The target is a YbjN domain-containing protein from Cupriavidus: MNQYAEQFKDFLEKALADPELAAVAQPGQDFEADSFRCFALQTVYGTVLIDTSYGFVNSRFVSIVTFSWLRKLGEGDLQKAVVLTVYLNQHGAMTIDSDGSFQWAFGRDDAQDKELAWRVLGHLFMGIEAQLSRLTTSF

The starting binder is a nanobody, numbered sequentially along its chain: DVQLQASGGGSVQAGGSLRLSCVASQNVSSFLLLGWYRQVPGSQRERVALILGGFIDYAGSVEGRFTISRDNAKNSIYLQMNNLKPEDSAVYYCRALNDNTYWGQGTQVTVSS

All structures and binding outcomes here are computed predictions, not measurements.

## Mutant 1: position 99

Mutating aspartate 99 to phenylalanine in the binder's CDR3 gives a large predicted loss against the starting design. Asp99 rests against the target's Trp104, and its backbone hydrogen-bonds to the target's Arg119. The mutant cannot be placed reliably on the target, possibly because there is no room for a ring here.

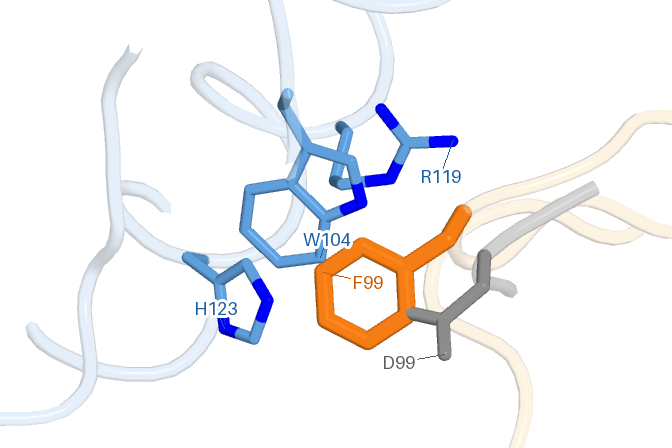
Aspartate 99 to phenylalanine, overlaid on the earlier pose near Trp104, Arg119 and His123, with the old side chain gray, the new one orange and target residues blue. The close-ups each come from a single predicted structure, whose polar contacts are dashed; the discussion ignores those that don't recur across predictions.

## Mutant 2: position 57

With aspartate 57 to isoleucine in CDR2, the binder is predicted to bind more tightly. The aspartate only grazes the target's Ala23, whereas isoleucine packs against its Val24, and the binder's Gly54 gains a backbone hydrogen bond to the target's Glu129. Removing a charge beside nonpolar residues may be what helps. Ile57 is carried forward.

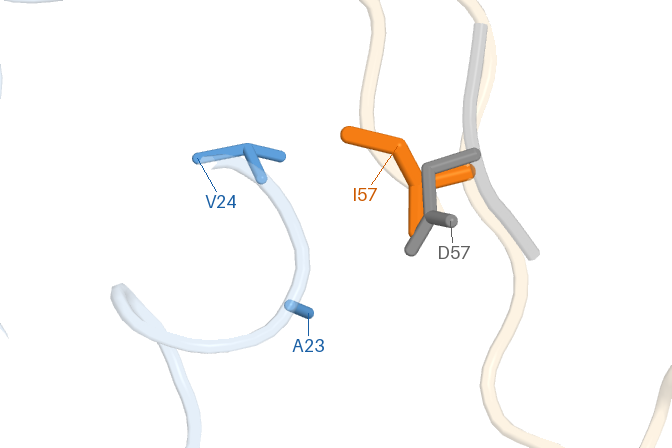
Aspartate 57 to isoleucine, beside the target's Ala23 and Val24.

## Mutant 3: positions 54 and 55

Two CDR2 mutations, glycine 54 to serine and phenylalanine 55 to tyrosine, together score above the best design so far. Serine keeps the backbone hydrogen bond to the target's Glu129 and adds one through its hydroxyl, a good partner for a carboxylate. The ring at 55 stays against the target's Val44 and Phe125 but trades Tyr45 for Val24. Either mutation could be responsible, and both are kept.

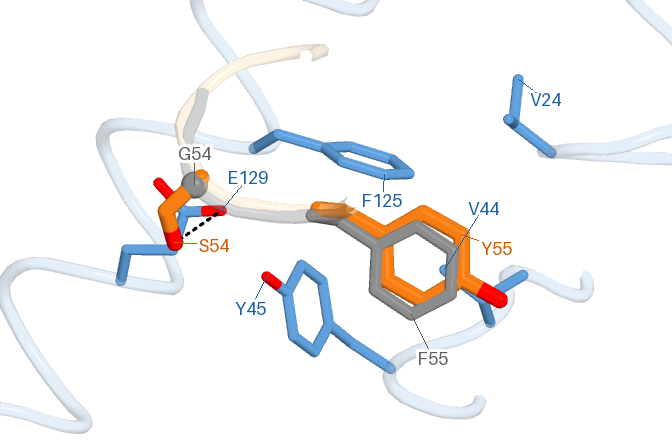
Glycine 54 to serine and phenylalanine 55 to tyrosine, with the target's Val24, Val44, Tyr45, Phe125 and Glu129.

## Mutant 4: position 32

Leucine 32 to isoleucine, in CDR1, is disfavored by the calculation. Both side chains lie against the target's Arg119, Gly122 and His123, and isoleucine also reaches Met126. Elsewhere, the binder's Arg47 and Ile57 gain contact with the target's Trp118, but Leu52, Leu97 and Asp99 lose the target's Val24, Trp118 and Trp104, respectively. Branching closer to the backbone may shift how the binder sits. Leu32 stays.

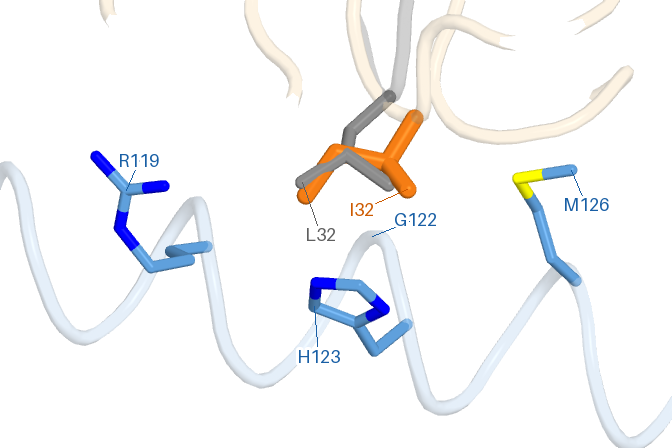
Leucine 32 to isoleucine, against the target's Arg119, Gly122, His123 and Met126.

## Mutant 5: positions 31 and 52

Combining phenylalanine 31 to tryptophan in CDR1 with leucine 52 to asparagine in CDR2 produces a large predicted loss. Phe31 only brushes the target's Met126, but Leu52 sits among its Val24, Trp118, Leu121, Gly122 and Phe125. No dependable complex emerges. A polar amide seems ill suited to that hydrophobic patch, although this pair cannot separate the two effects.

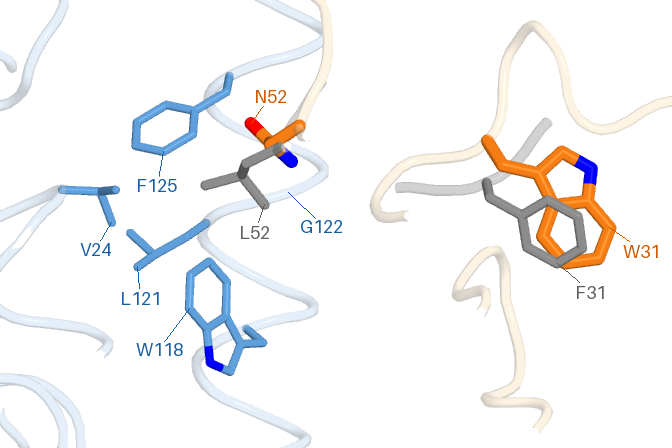
Phenylalanine 31 to tryptophan and leucine 52 to asparagine, with the target's Val24, Trp118, Leu121, Gly122 and Phe125.

## Mutant 6: positions 31 and 97

The mutant carrying phenylalanine 31 to isoleucine and, in CDR3, leucine 97 to serine is predicted to bind much more weakly. Position 31 loses its faint contact with the target's Met126. Leu97 packs against the target's Trp118 and Arg119, while serine merely skims Glu115. Lost nonpolar bulk at 97 is a plausible cause, but position 31 may contribute.

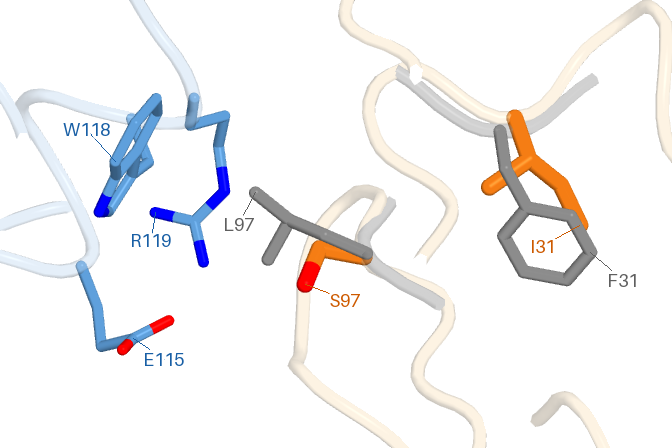
Phenylalanine 31 to isoleucine and leucine 97 to serine, with the target's Glu115, Trp118 and Arg119.

## Mutant 7: positions 54 and 97

Serine 54 to lysine, paired with leucine 97 to glycine, scores far below the best design so far. Lysine might in principle pair with the target's Glu129, but it replaces a hydroxyl already bonded there. Glycine removes the side chain that lies on the target's Trp118 and Arg119. The binding mode becomes uncertain, and either mutation could be the reason.

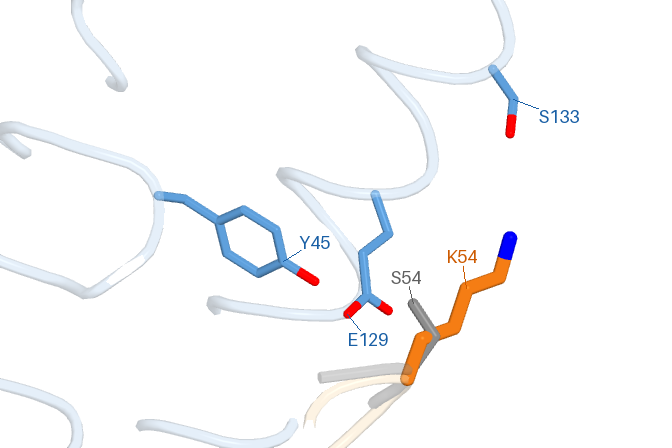
Serine 54 to lysine, near the target's Tyr45, Glu129 and Ser133.

## Mutant 8: position 52

The calculation strongly disfavors leucine 52 to tyrosine. Leucine fits between the target's Val24 and the helix bearing Trp118, Leu121, Gly122 and Phe125, whereas tyrosine yields no trustworthy pose. The hollow over Gly122 probably suits a compact nonpolar group better than a long ring with a polar tip.

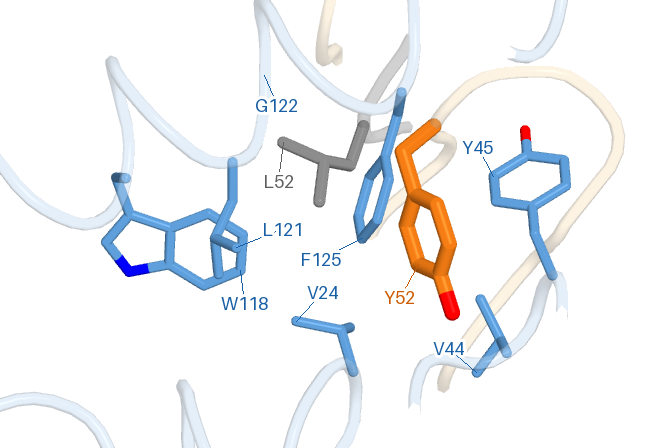
Leucine 52 to tyrosine, among the target's Val24, Val44, Tyr45, Trp118, Leu121, Gly122 and Phe125.

## Mutant 9: position 33

In CDR1, leucine 33 to tyrosine brings a large predicted loss. Both residues pack against the target's Trp118, so the contacts do not explain the drop. An aromatic partner for tryptophan is not automatically an improvement.

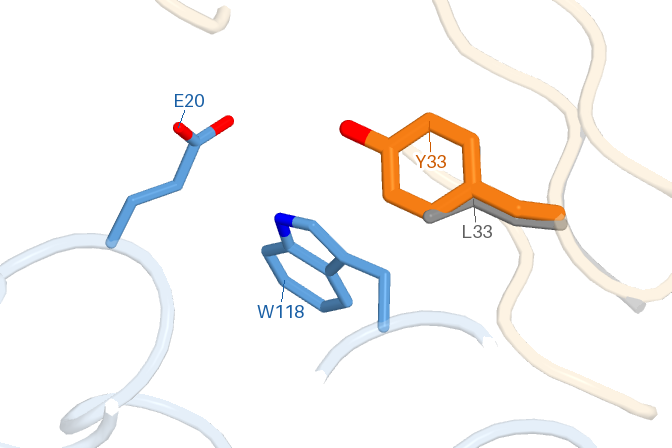
Leucine 33 to tyrosine, near the target's Glu20 and Trp118.

## Mutant 10: position 33

Leucine 33 to isoleucine also scores far below the best design so far. Contact with the target's Trp118 again survives, leaving no visible cause. Since isoleucine matches leucine in size and hydrophobicity, this position may depend on leucine's particular shape, and Leu33 is retained.

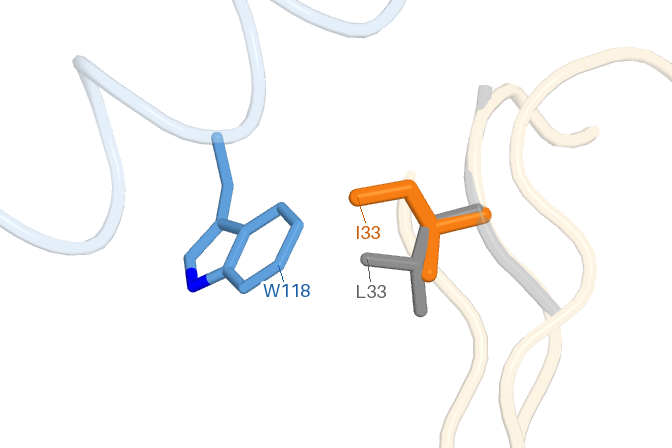
Leucine 33 to isoleucine, against the target's Trp118.

## Mutant 11: position 53

Glycine 53 to alanine, in CDR2, is favored by the calculation. Glycine makes only glancing contact with the target's Met126 and Glu129, while alanine packs against Phe125 and Met126. The added methyl group probably fills a small nonpolar gap, and it may also stiffen the loop. Ala53 joins Ser54, Tyr55 and Ile57 in the best design so far.

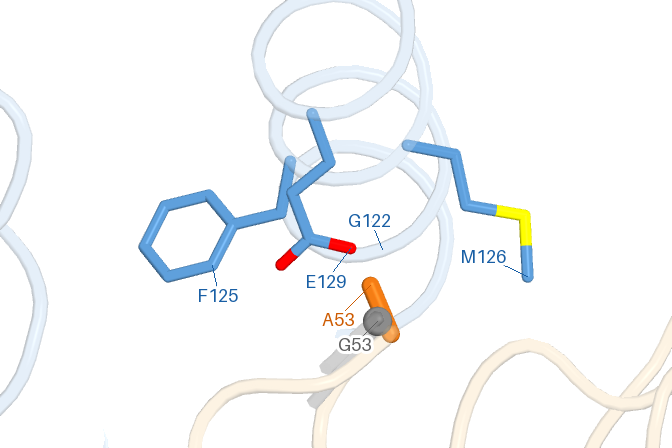
Glycine 53 to alanine, with the target's Gly122, Phe125, Met126 and Glu129.

## Mutant 12: position 57

Isoleucine 57 to asparagine leaves predicted binding about the same. Asparagine gives up the packing on the target's Val24 and only grazes Ala23, much as the original aspartate does. This suggests that the gain in mutant 2 owes more to removing the negative charge than to reaching Val24. Ile57 remains in place.

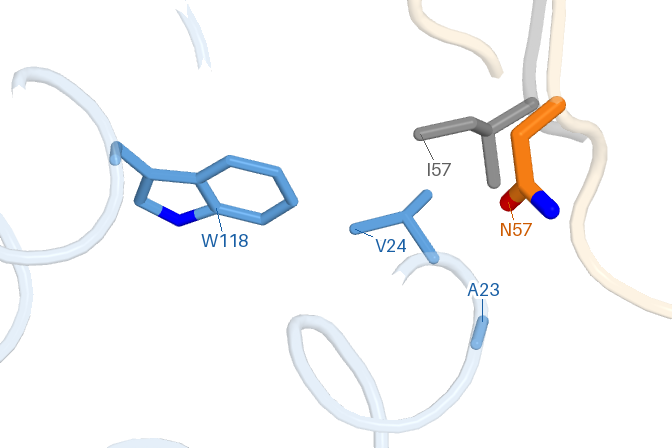
Isoleucine 57 to asparagine, near the target's Ala23, Val24 and Trp118.

## Mutant 13: position 57

With isoleucine 57 to tryptophan, the binder is predicted to bind far more weakly. The ring meets the target's Glu20 instead of Val24. The binder's Arg47 picks up the target's Trp118, but Leu52 loses Val24 and Thr101 loses its hydrogen bond to the target's Glu115. So large a side chain may push the binder out of position.

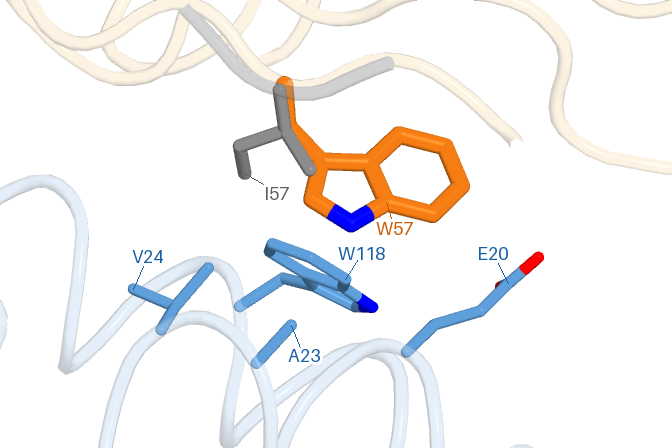
Isoleucine 57 to tryptophan, with the target's Glu20, Ala23, Val24 and Trp118.

## Mutant 14: positions 50 and 101

Leucine 50 to methionine in CDR2 and threonine 101 to tyrosine in CDR3 together give a predicted loss. Methionine preserves the contact with the target's Trp118. Tyrosine lies against the target's Glu115 without forming threonine's hydrogen bond, and the binder's Asp99 leaves the target's Trp104. The missing bond may matter, but neither mutation is tested alone, and neither is kept.

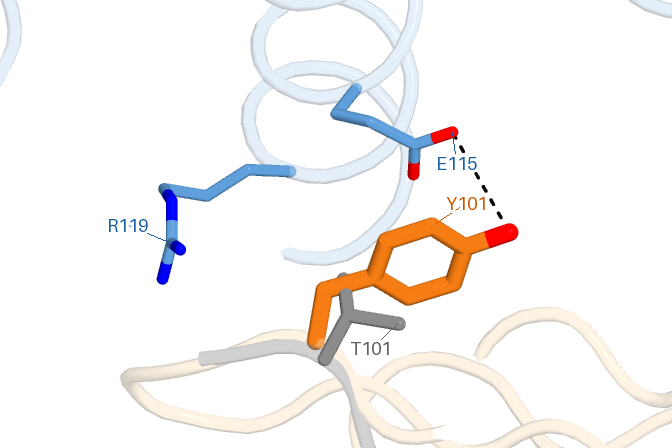
Threonine 101 to tyrosine, beside the target's Glu115 and Arg119.

## Mutant 15: position 52

On its own, leucine 52 to asparagine is strongly disfavored. Leucine's packing on the target's hydrophobic patch gives way to an uncertain pose, as in mutant 5, so no mutation at 31 is needed for a large predicted loss. Asparagine is close to leucine in size, which points to the cost of burying a polar group here.

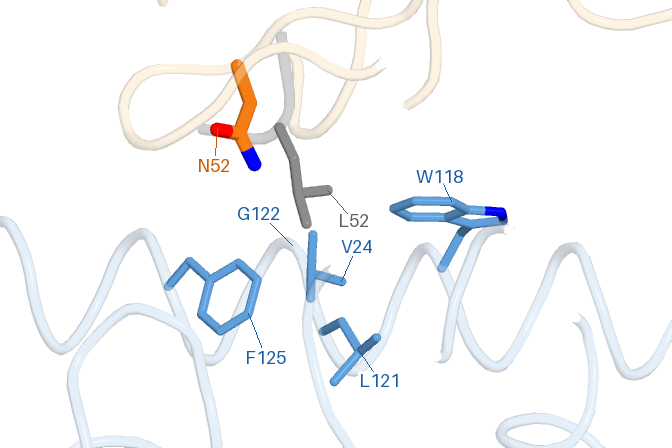
Leucine 52 to asparagine, among the target's Val24, Trp118, Leu121, Gly122 and Phe125.

## Mutant 16: positions 29 and 97

Serine 29 to histidine in CDR1, together with leucine 97 to isoleucine, scores about level with the best design so far. Ser29 has no lasting contact, and histidine just reaches the target's Met126. Isoleucine replaces leucine's packing on the target's Trp118 and Arg119 with light contacts to Glu115 and Trp118. Looser packing seems tolerable while 97 stays large and nonpolar, unless histidine is compensating. Neither mutation is carried forward.

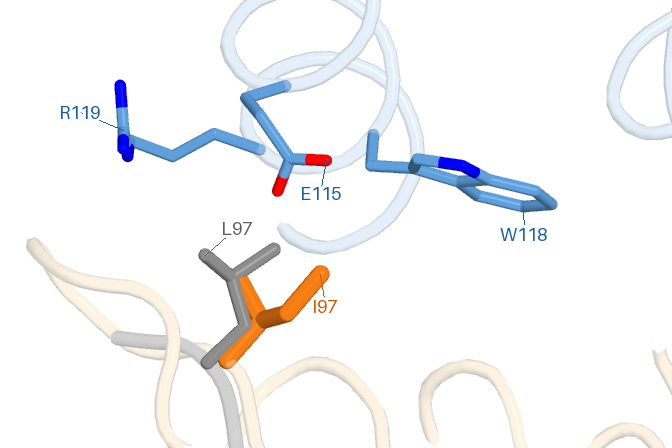
Leucine 97 to isoleucine, with the target's Glu115, Trp118 and Arg119.

## Mutant 17: positions 54 and 55

Reverting serine 54 to glycine and tyrosine 55 to phenylalanine causes a large predicted loss. Only the backbone bond to the target's Glu129 remains at 54, and the ring at 55 trades the target's Val24 back for Tyr45. The binder's Asp99 also loses the target's Trp104. This supports mutant 3, now with Ala53 present, but still does not show which member of the pair matters more.

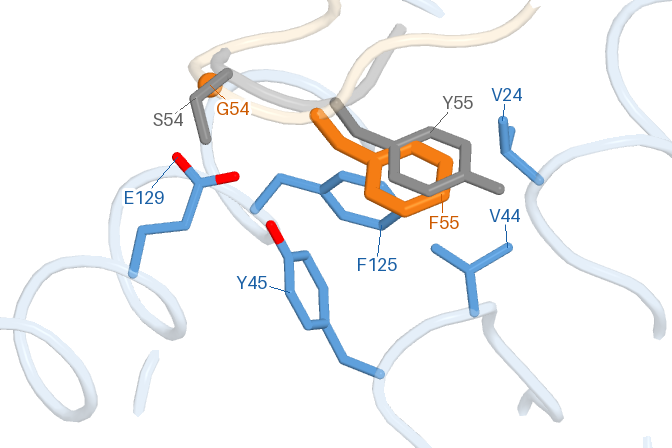
Serine 54 to glycine and tyrosine 55 to phenylalanine, with the target's Val24, Val44, Tyr45, Phe125 and Glu129.

## Mutant 18: position 99

Aspartate 99 to proline makes little difference to predicted binding. Proline keeps both the packing on the target's Trp104 and the backbone hydrogen bond to its Arg119, although the binder's Asn98 loses its own bond to that arginine. Taken with mutant 1, this suggests that compactness matters more than charge here. Asp99 stays.

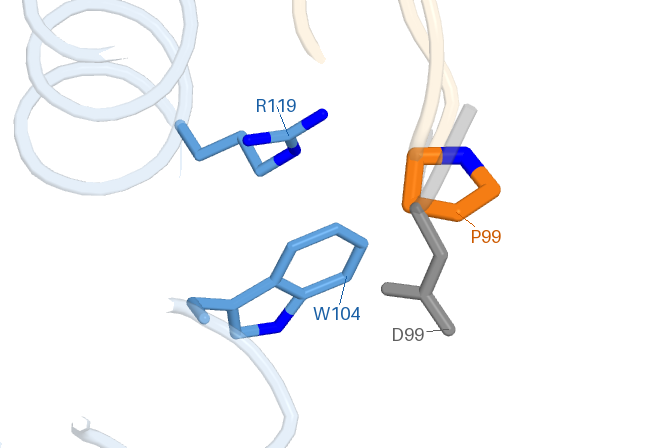
Aspartate 99 to proline, beside the target's Trp104 and Arg119.

## What the predictions favor

The best design overall is mutant 11: DVQLQASGGGSVQAGGSLRLSCVASQNVSSFLLLGWYRQVPGSQRERVALILASYIIYAGSVEGRFTISRDNAKNSIYLQMNNLKPEDSAVYYCRALNDNTYWGQGTQVTVSS

It carries glycine 53 to alanine, glycine 54 to serine, phenylalanine 55 to tyrosine and aspartate 57 to isoleucine, all in CDR2. Its modelled interface is confident, and it is predicted to bind much more tightly than the starting design.

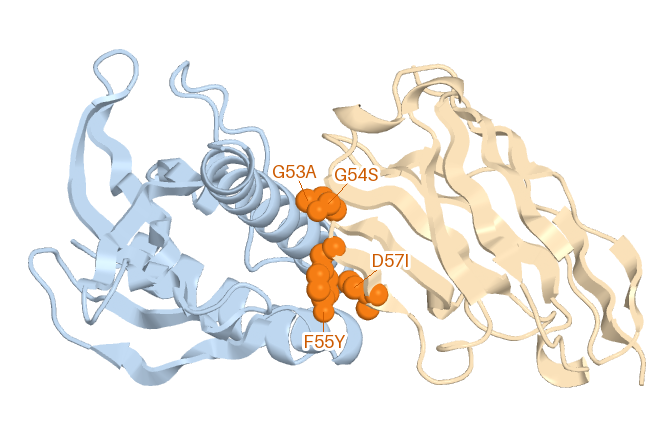
The final complex, with the target pale blue, the binder pale orange and the side chains that differ from the start as orange spheres.

The predictions favor a close nonpolar fit along the target's helix from Trp118 to Met126. The binder's Leu52 occupies the central patch, Leu32 lies over Gly122, Leu33, Leu50 and Leu97 meet Trp118, and the small Ala53 fits against Phe125 and Met126. Ser54 and Tyr55 are favored as a pair, offering a hydroxyl to the target's Glu129 and a ring to its Val24, Val44 and Phe125.

At the other end, the binder's Arg95 forms a salt bridge and Thr101 a hydrogen bond with the target's Glu115, while the backbones of Asn98 and Asp99 bond to its Arg119. Position 57 appears to suit an uncharged, medium-sized side chain, and position 99 a compact one.

The calculation argues against asparagine at 52, against aromatic rings at 33, 52, 57 and 99, and against even isoleucine in place of leucine at 32 or 33. Shrinking Leu97 also looks unfavorable, although that is seen only alongside other mutations.